The target is the bacterial hydrogenase maturation factor HypA: MHELSIVCSIVELAAEAAEGRSVRRVTIEIGALSGVEPQALAFCFPEVARGTSLENATLDIREVDAKARCDVCGTEFPTPDILSACPCGSRQFQRLRGEELNIKSIEVEEAA

The starting binder is a nanobody, numbered sequentially along its chain: EVQLVESGGGLVQAGGSLRLSCVASGISISNNRLAWYRQPPGNERDWVATILNEITVEADSVKGRFTVSRDNAKNTLYLQMNSLEPEDTATYYCWDQRNGIWGQGTLVTVSS

A model of the two together, with the target as the first chain:
Amino acid sequence: MHELSIVCSIVELAAEAAEGRSVRRVTIEIGALSGVEPQALAFCFPEVARGTSLENATLDIREVDAKARCDVCGTEFPTPDILSACPCGSRQFQRLRGEELNIKSIEVEEAA
Amino acid sequence: EVQLVESGGGLVQAGGSLRLSCVASGISISNNRLAWYRQPPGNERDWVATILNEITVEADSVKGRFTVSRDNAKNTLYLQMNSLEPEDTATYYCWDQRNGIWGQGTLVTVSS
């Protein structure tokens, strides 16, 4: 399952970034155009995190709407799928967001 | 021959942007753990960002400003650097963990 592999990568990268500390919370951003189902990641996370420094961590998922800026008219417009075009009719635009699959933050337990 | 070649470095004013590329030859970088590191003048090499599969994570010092990405069809790793600051001045290296190889580096200089 594609989402299982992604959760494994999240846990691996977050555990390394935590440098051996227990993780309290991991926040990830998932773009609307990423092709990844947030609920599937959340479902897989507890089992993959078991036995790692993320075992007791909360997984927070922030979904990011896809947006672009038109090269012709400068309008920022939503791009909920790959067929979207600027309201002016142009297909020339710069993607601003929507393809994220990123660990936004990692909150760790401080040593006492 | 197996190598990583960085490019895209140069002189840029503070607040500016650059996109670095790291082209791999002789190996496929698909699904490898790849990273960007940087070595500021007179300092040690510091971690900047990592990608594993499709998951990315950036160091706290560059979060929100730098984005790492990979184009498997072009066998290329990218680092999009926005809102550059003078402290971002460094030689930037790409690293492929699976194959244990570094690129030669590309110099980025950010002037005030």

Every structure and binding outcome here is a computed prediction, untested by experiment.

Round 1. What does N53Y, in the binder's CDR2 loop, do?

Result: Predicted affinity is about unchanged, so the starting design remains the incumbent. N53 hydrogen-bonds to target S9, which tyrosine only grazes, suggesting that this bond is dispensable.

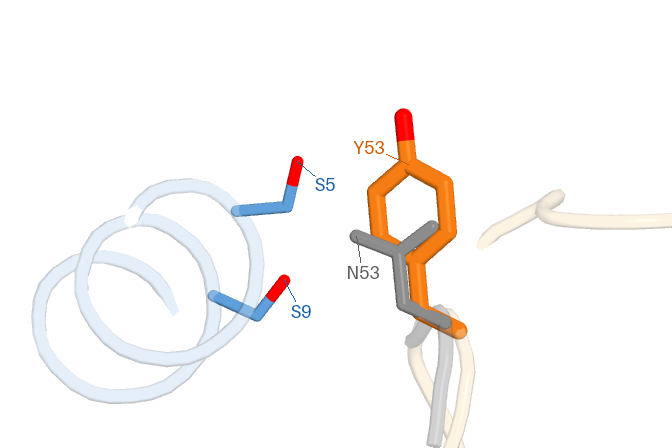
N53Y beside target S5 and S9, with the old side chain gray, the new one orange and target residues blue. Dashes in these pictures mark polar contacts in a single prediction; only those that persist from model to model count as bonds in the text.

Round 2. How does V57P fare, further along CDR2?

Result: Predicted affinity falls sharply. V57 rests against target L13 and I103, while the variant cannot be placed reliably. Proline may distort the backbone next door, where binder T56 pairs with the target strand at L101 and I103.

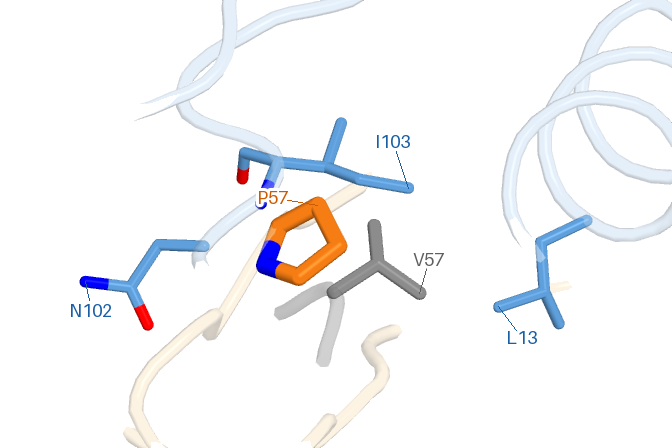
V57P with target L13, N102 and I103.

Round 3. What about L52I + V57P, both in CDR2?

Result: The pair scores far below the incumbent. L52 normally lies against target helix residues S9, E12 and L13, but the binding mode is now uncertain. Proline alone is similarly damaging, so isoleucine's share is unknown.

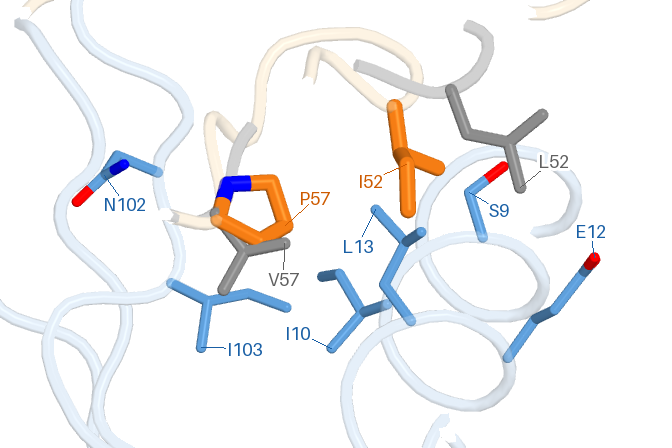
L52I + V57P overlaid on the incumbent's pose, with target S9, I10, E12, L13, N102 and I103.

Round 4. What follows from R33G, in CDR1?

Result: A much weaker binder is expected. R33 forms salt bridges with target E12 and E16. Glycine offers these acids no partner, which may be why no dependable pose emerges.

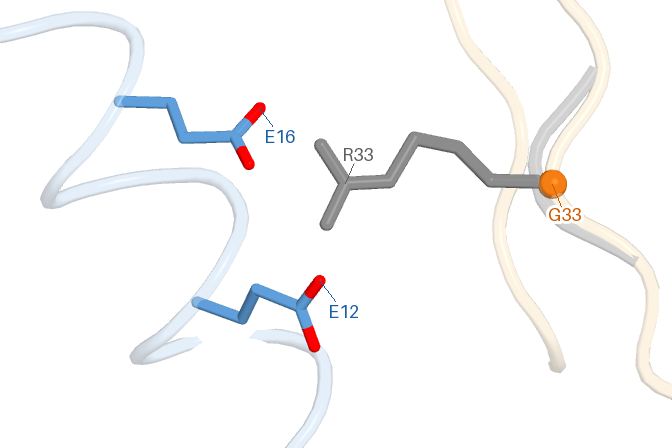
R33G overlaid on the incumbent's pose, with target E12 and E16.

Round 5. How does L52I + N53R compare?

Result: Predicted affinity drops steeply. Both original residues touch target S9, and the variant has no trustworthy placement. Isoleucine's earlier branching or arginine's bulk might fit the helix poorly, but neither is tested alone.

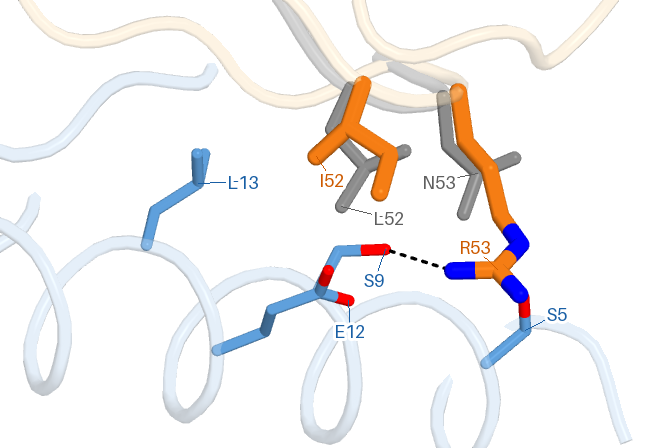
L52I + N53R near target S5, S9, E12 and L13.

Round 6. Where does the CDR2 pair L52M + E58D land?

Result: It scores below the incumbent. L52 covers part of the target helix, and E58 hydrogen-bonds to target N102. The shorter aspartate might not reach, but the pose is too uncertain to blame either mutation.

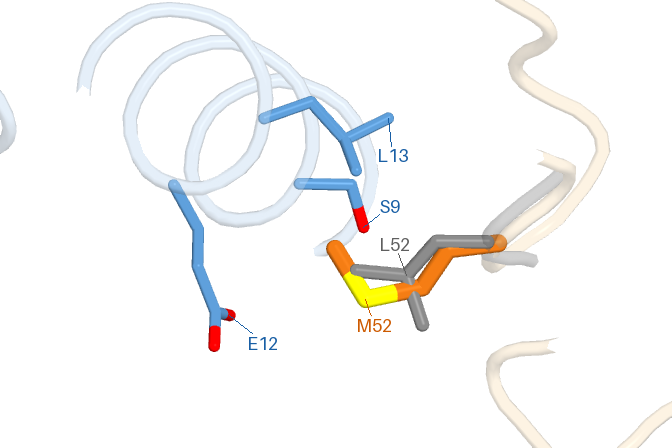
L52M with target S9, E12 and L13.

Round 7. What happens when E54R reverses a charge in CDR2?

Result: Predicted affinity rises, and this variant becomes the incumbent. E54 hydrogen-bonds to target H2; arginine instead bonds to the backbone of target S34 and leans on L101. Its long hydrocarbon stem and hydrogen-donating tip seem to suit a greasy residue beside a loop. Binder V57 loses contact with target L13.

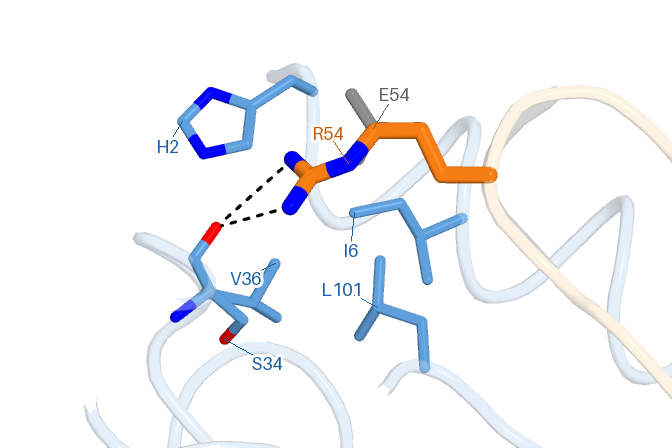
E54R among target H2, I6, S34, V36 and L101.

Round 8. With R54 in place, what does L52A do?

Result: It scores about level and is not kept. Alanine retains target L13 but gives up S9 and E12. Other binder residues may compensate: T50 and V57 now meet L13, and N53 bonds to the backbone of target S5.

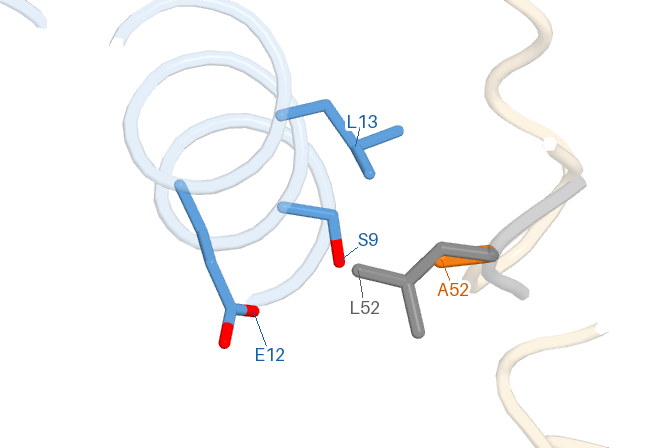
L52A beside target S9, E12 and L13.

Round 9. How does N53Q + R54N turn out?

Result: This is expected to be a weaker binder. Q53 hydrogen-bonds to target S5 and S9, which the incumbent's N53 only brushes. However, N54 loses the bond to target S34 and hardly reaches L101, a loss that apparently outweighs the new bonds.

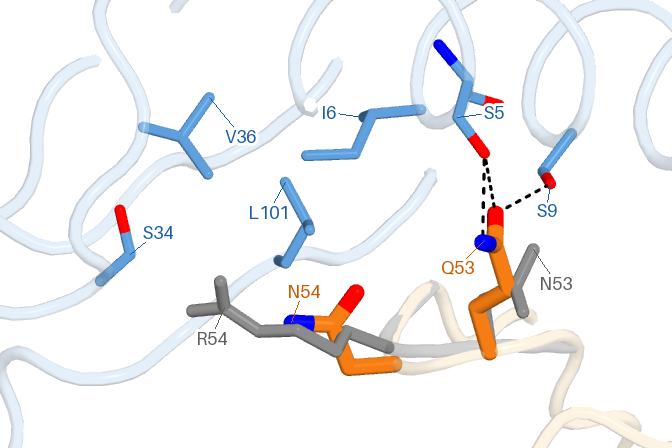
N53Q + R54N with target S5, I6, S9, S34, V36 and L101.

Round 10. What is the effect of T56L, in CDR2?

Result: Predicted affinity falls. Leucine preserves the backbone pairing with target L101 and I103 but merely rests against N102, to which threonine hydrogen-bonds. Bonds from binder E58 to N102 and framework K63 to the I103 backbone also vanish. Threonine's hydroxyl probably helps organize this polar network.

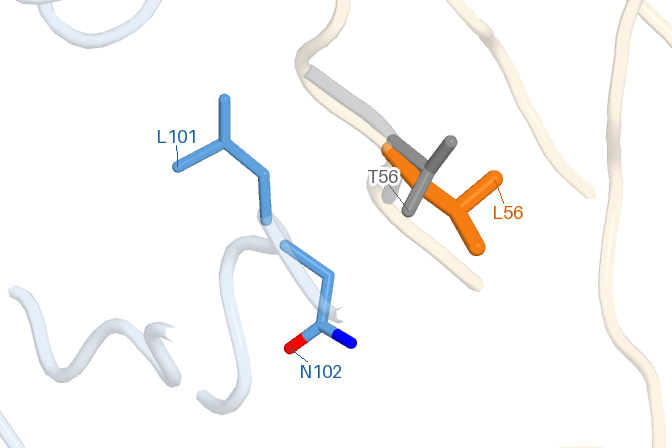
T56L next to target L101 and N102.

Round 11. And R54Y + T56V?

Result: The variant scores far below the incumbent. Tyrosine keeps contact with target L101 but misses the S34 backbone. Valine has threonine's shape without its hydroxyl, and the same bonds disappear as with leucine. Both mutations plausibly contribute.

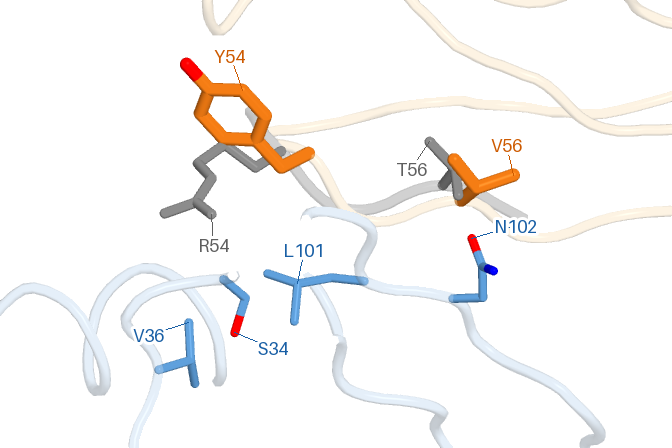
R54Y + T56V with target S34, V36, L101 and N102.

Round 12. What comes of I55V + Q97K, spanning CDR2 and CDR3?

Result: A stronger binder is expected, and both mutations carry forward. V55 stays against target S9, I10, L13 and I103 while releasing I6 and L101, and binder V57 regains L13. K97 brings a positive charge just within reach of target E16, whereas Q97 has no lasting contact. Better fit or charge attraction could be responsible.

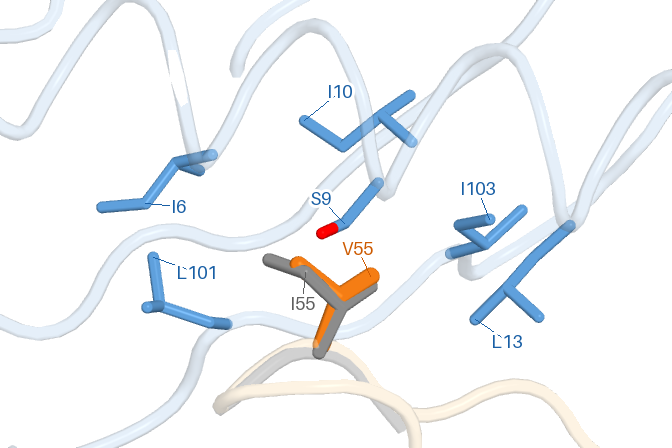
I55V among target I6, S9, I10, L13, L101 and I103.

Round 13. How does R54V + T56G fare?

Result: Predicted affinity declines. V54 trades target S34 and L101 for I6, while G56 keeps the backbone bonds but lacks a side chain to bond with target N102. New contacts elsewhere, including binder S17 with target R69, apparently do not compensate.

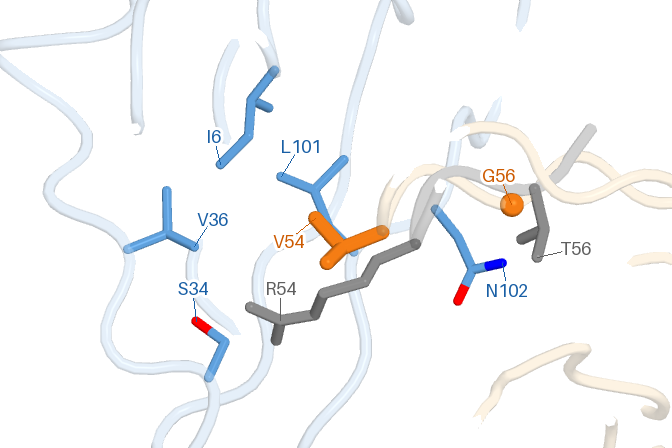
R54V + T56G near target I6, S34, V36, L101 and N102.

Round 14. Back in CDR1, what does R33N do?

Result: It scores above the incumbent and replaces it. Asparagine exchanges arginine's salt bridges to target E12 and E16 for hydrogen bonds and leaves L13. Binder K97 gains a salt bridge to E12, and framework W47 settles against target A17. The smaller residue may let lysine take over the charge pairing.

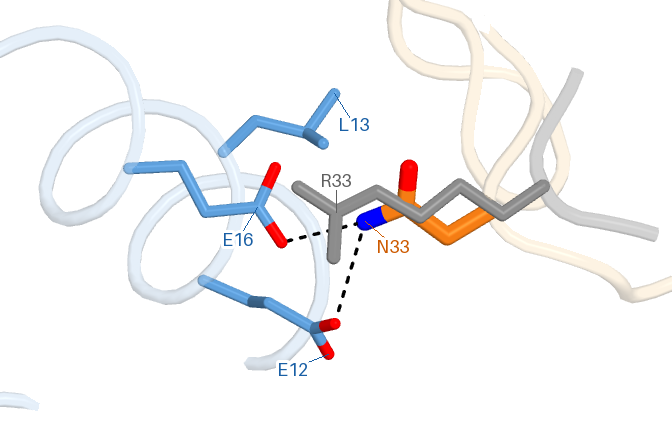
R33N beside target E12, L13 and E16.

Round 15. What about R98D, in CDR3?

Result: Predicted affinity holds roughly steady, and the incumbent stays. Neither residue consistently touches the target, which probably explains the tolerance. Neighboring binder K97 loses its salt bridge to target E12 but gains contact with E16.

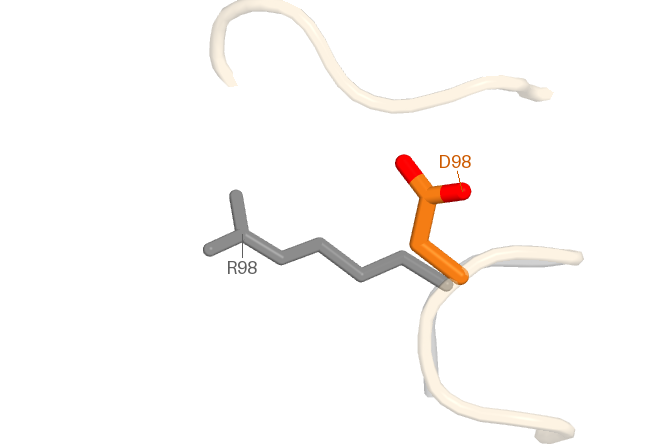
R98D, with no target residue close enough to draw.

Round 16. How does R54S compare?

Result: Predicted affinity falls a long way. Serine seems too short for this site: the bond to target S34 disappears and L101 is scarcely touched. Binder W47 also parts from target A17.

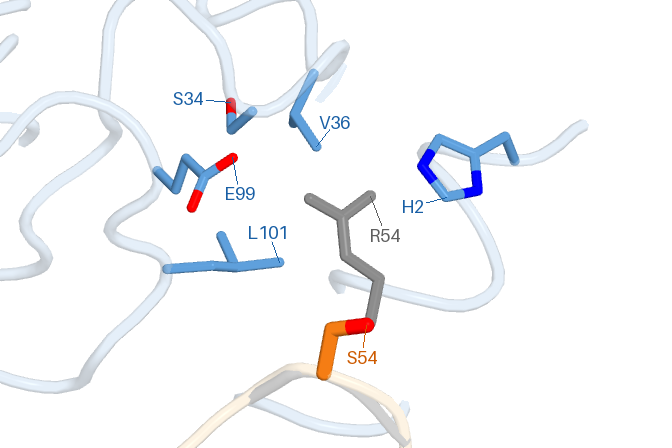
R54S with target H2, S34, V36, E99 and L101.

Round 17. What happens with R54K + T56D?

Result: The pair is expected to bind far more weakly. It alters the residues holding target S34 and N102, and no reliable pose results. Keeping a positive charge at binder position 54 is not enough here, though the aspartate could be responsible.

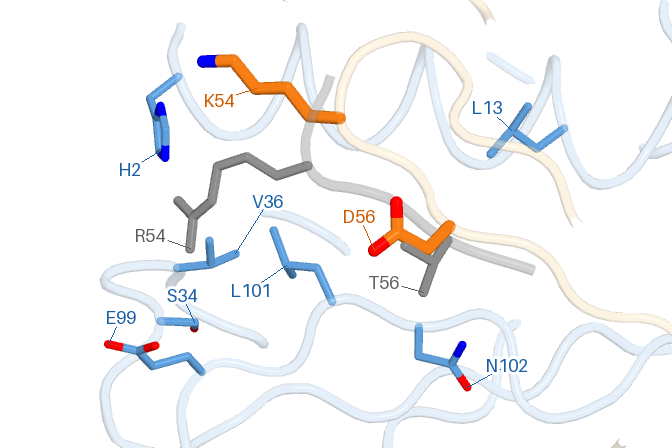
R54K + T56D overlaid on the incumbent's pose, with target H2, L13, S34, V36, E99, L101 and N102.

Round 18. Where does V57L land?

Result: It scores about even with the incumbent, which stays. Leucine keeps target I103 and swaps L13 for I106. Binder N33 and K97 lose their bonds to target E12, and W47 leaves target A17; the contacts do not explain why this costs so little.

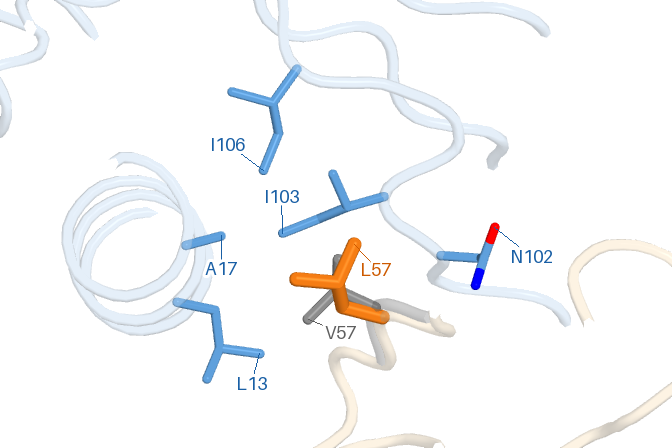
V57L among target L13, A17, N102, I103 and I106.

The best design carries R33N + E54R + I55V + Q97K, has a confidently modelled interface and scores far above the start: EVQLVESGGGLVQAGGSLRLSCVASGISISNNNLAWYRQPPGNERDWVATILNRVTVEADSVKGRFTVSRDNAKNTLYLQMNSLEPEDTATYYCWDKRNGIWGQGTLVTVSS

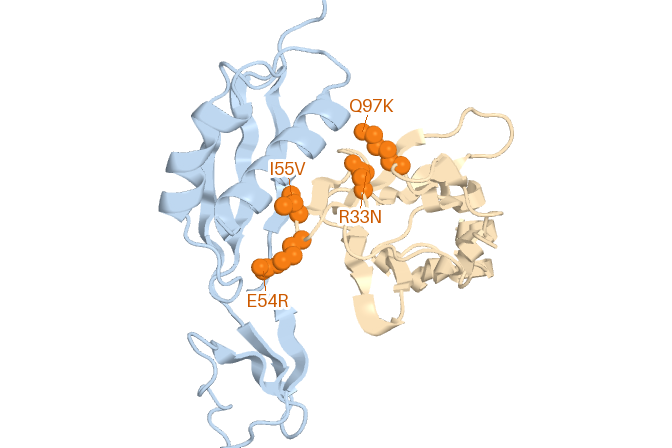
The final complex, with the target pale blue, the binder pale orange and the mutated side chains as orange spheres.

For HypA, the predictions favor a CDR2 that pairs with the target strand at L101 to I103 while covering the adjacent helix. On the binder, they prefer arginine at 54 to reach the target's S34 backbone, threonine at 56 to bond with target N102 alongside binder E58, and aliphatic side chains at 55 and 57 against target L13 and I103. The target's acidic E12 and E16 are best served by binder N33 together with K97.

The predictions tolerate alanine at binder position 52, tyrosine at 53, leucine at 57 and aspartate at 98, without gain. They disfavor proline at 57, glycine at 33 (tried only before K97), short side chains at 54 and loss of the hydroxyl at 56.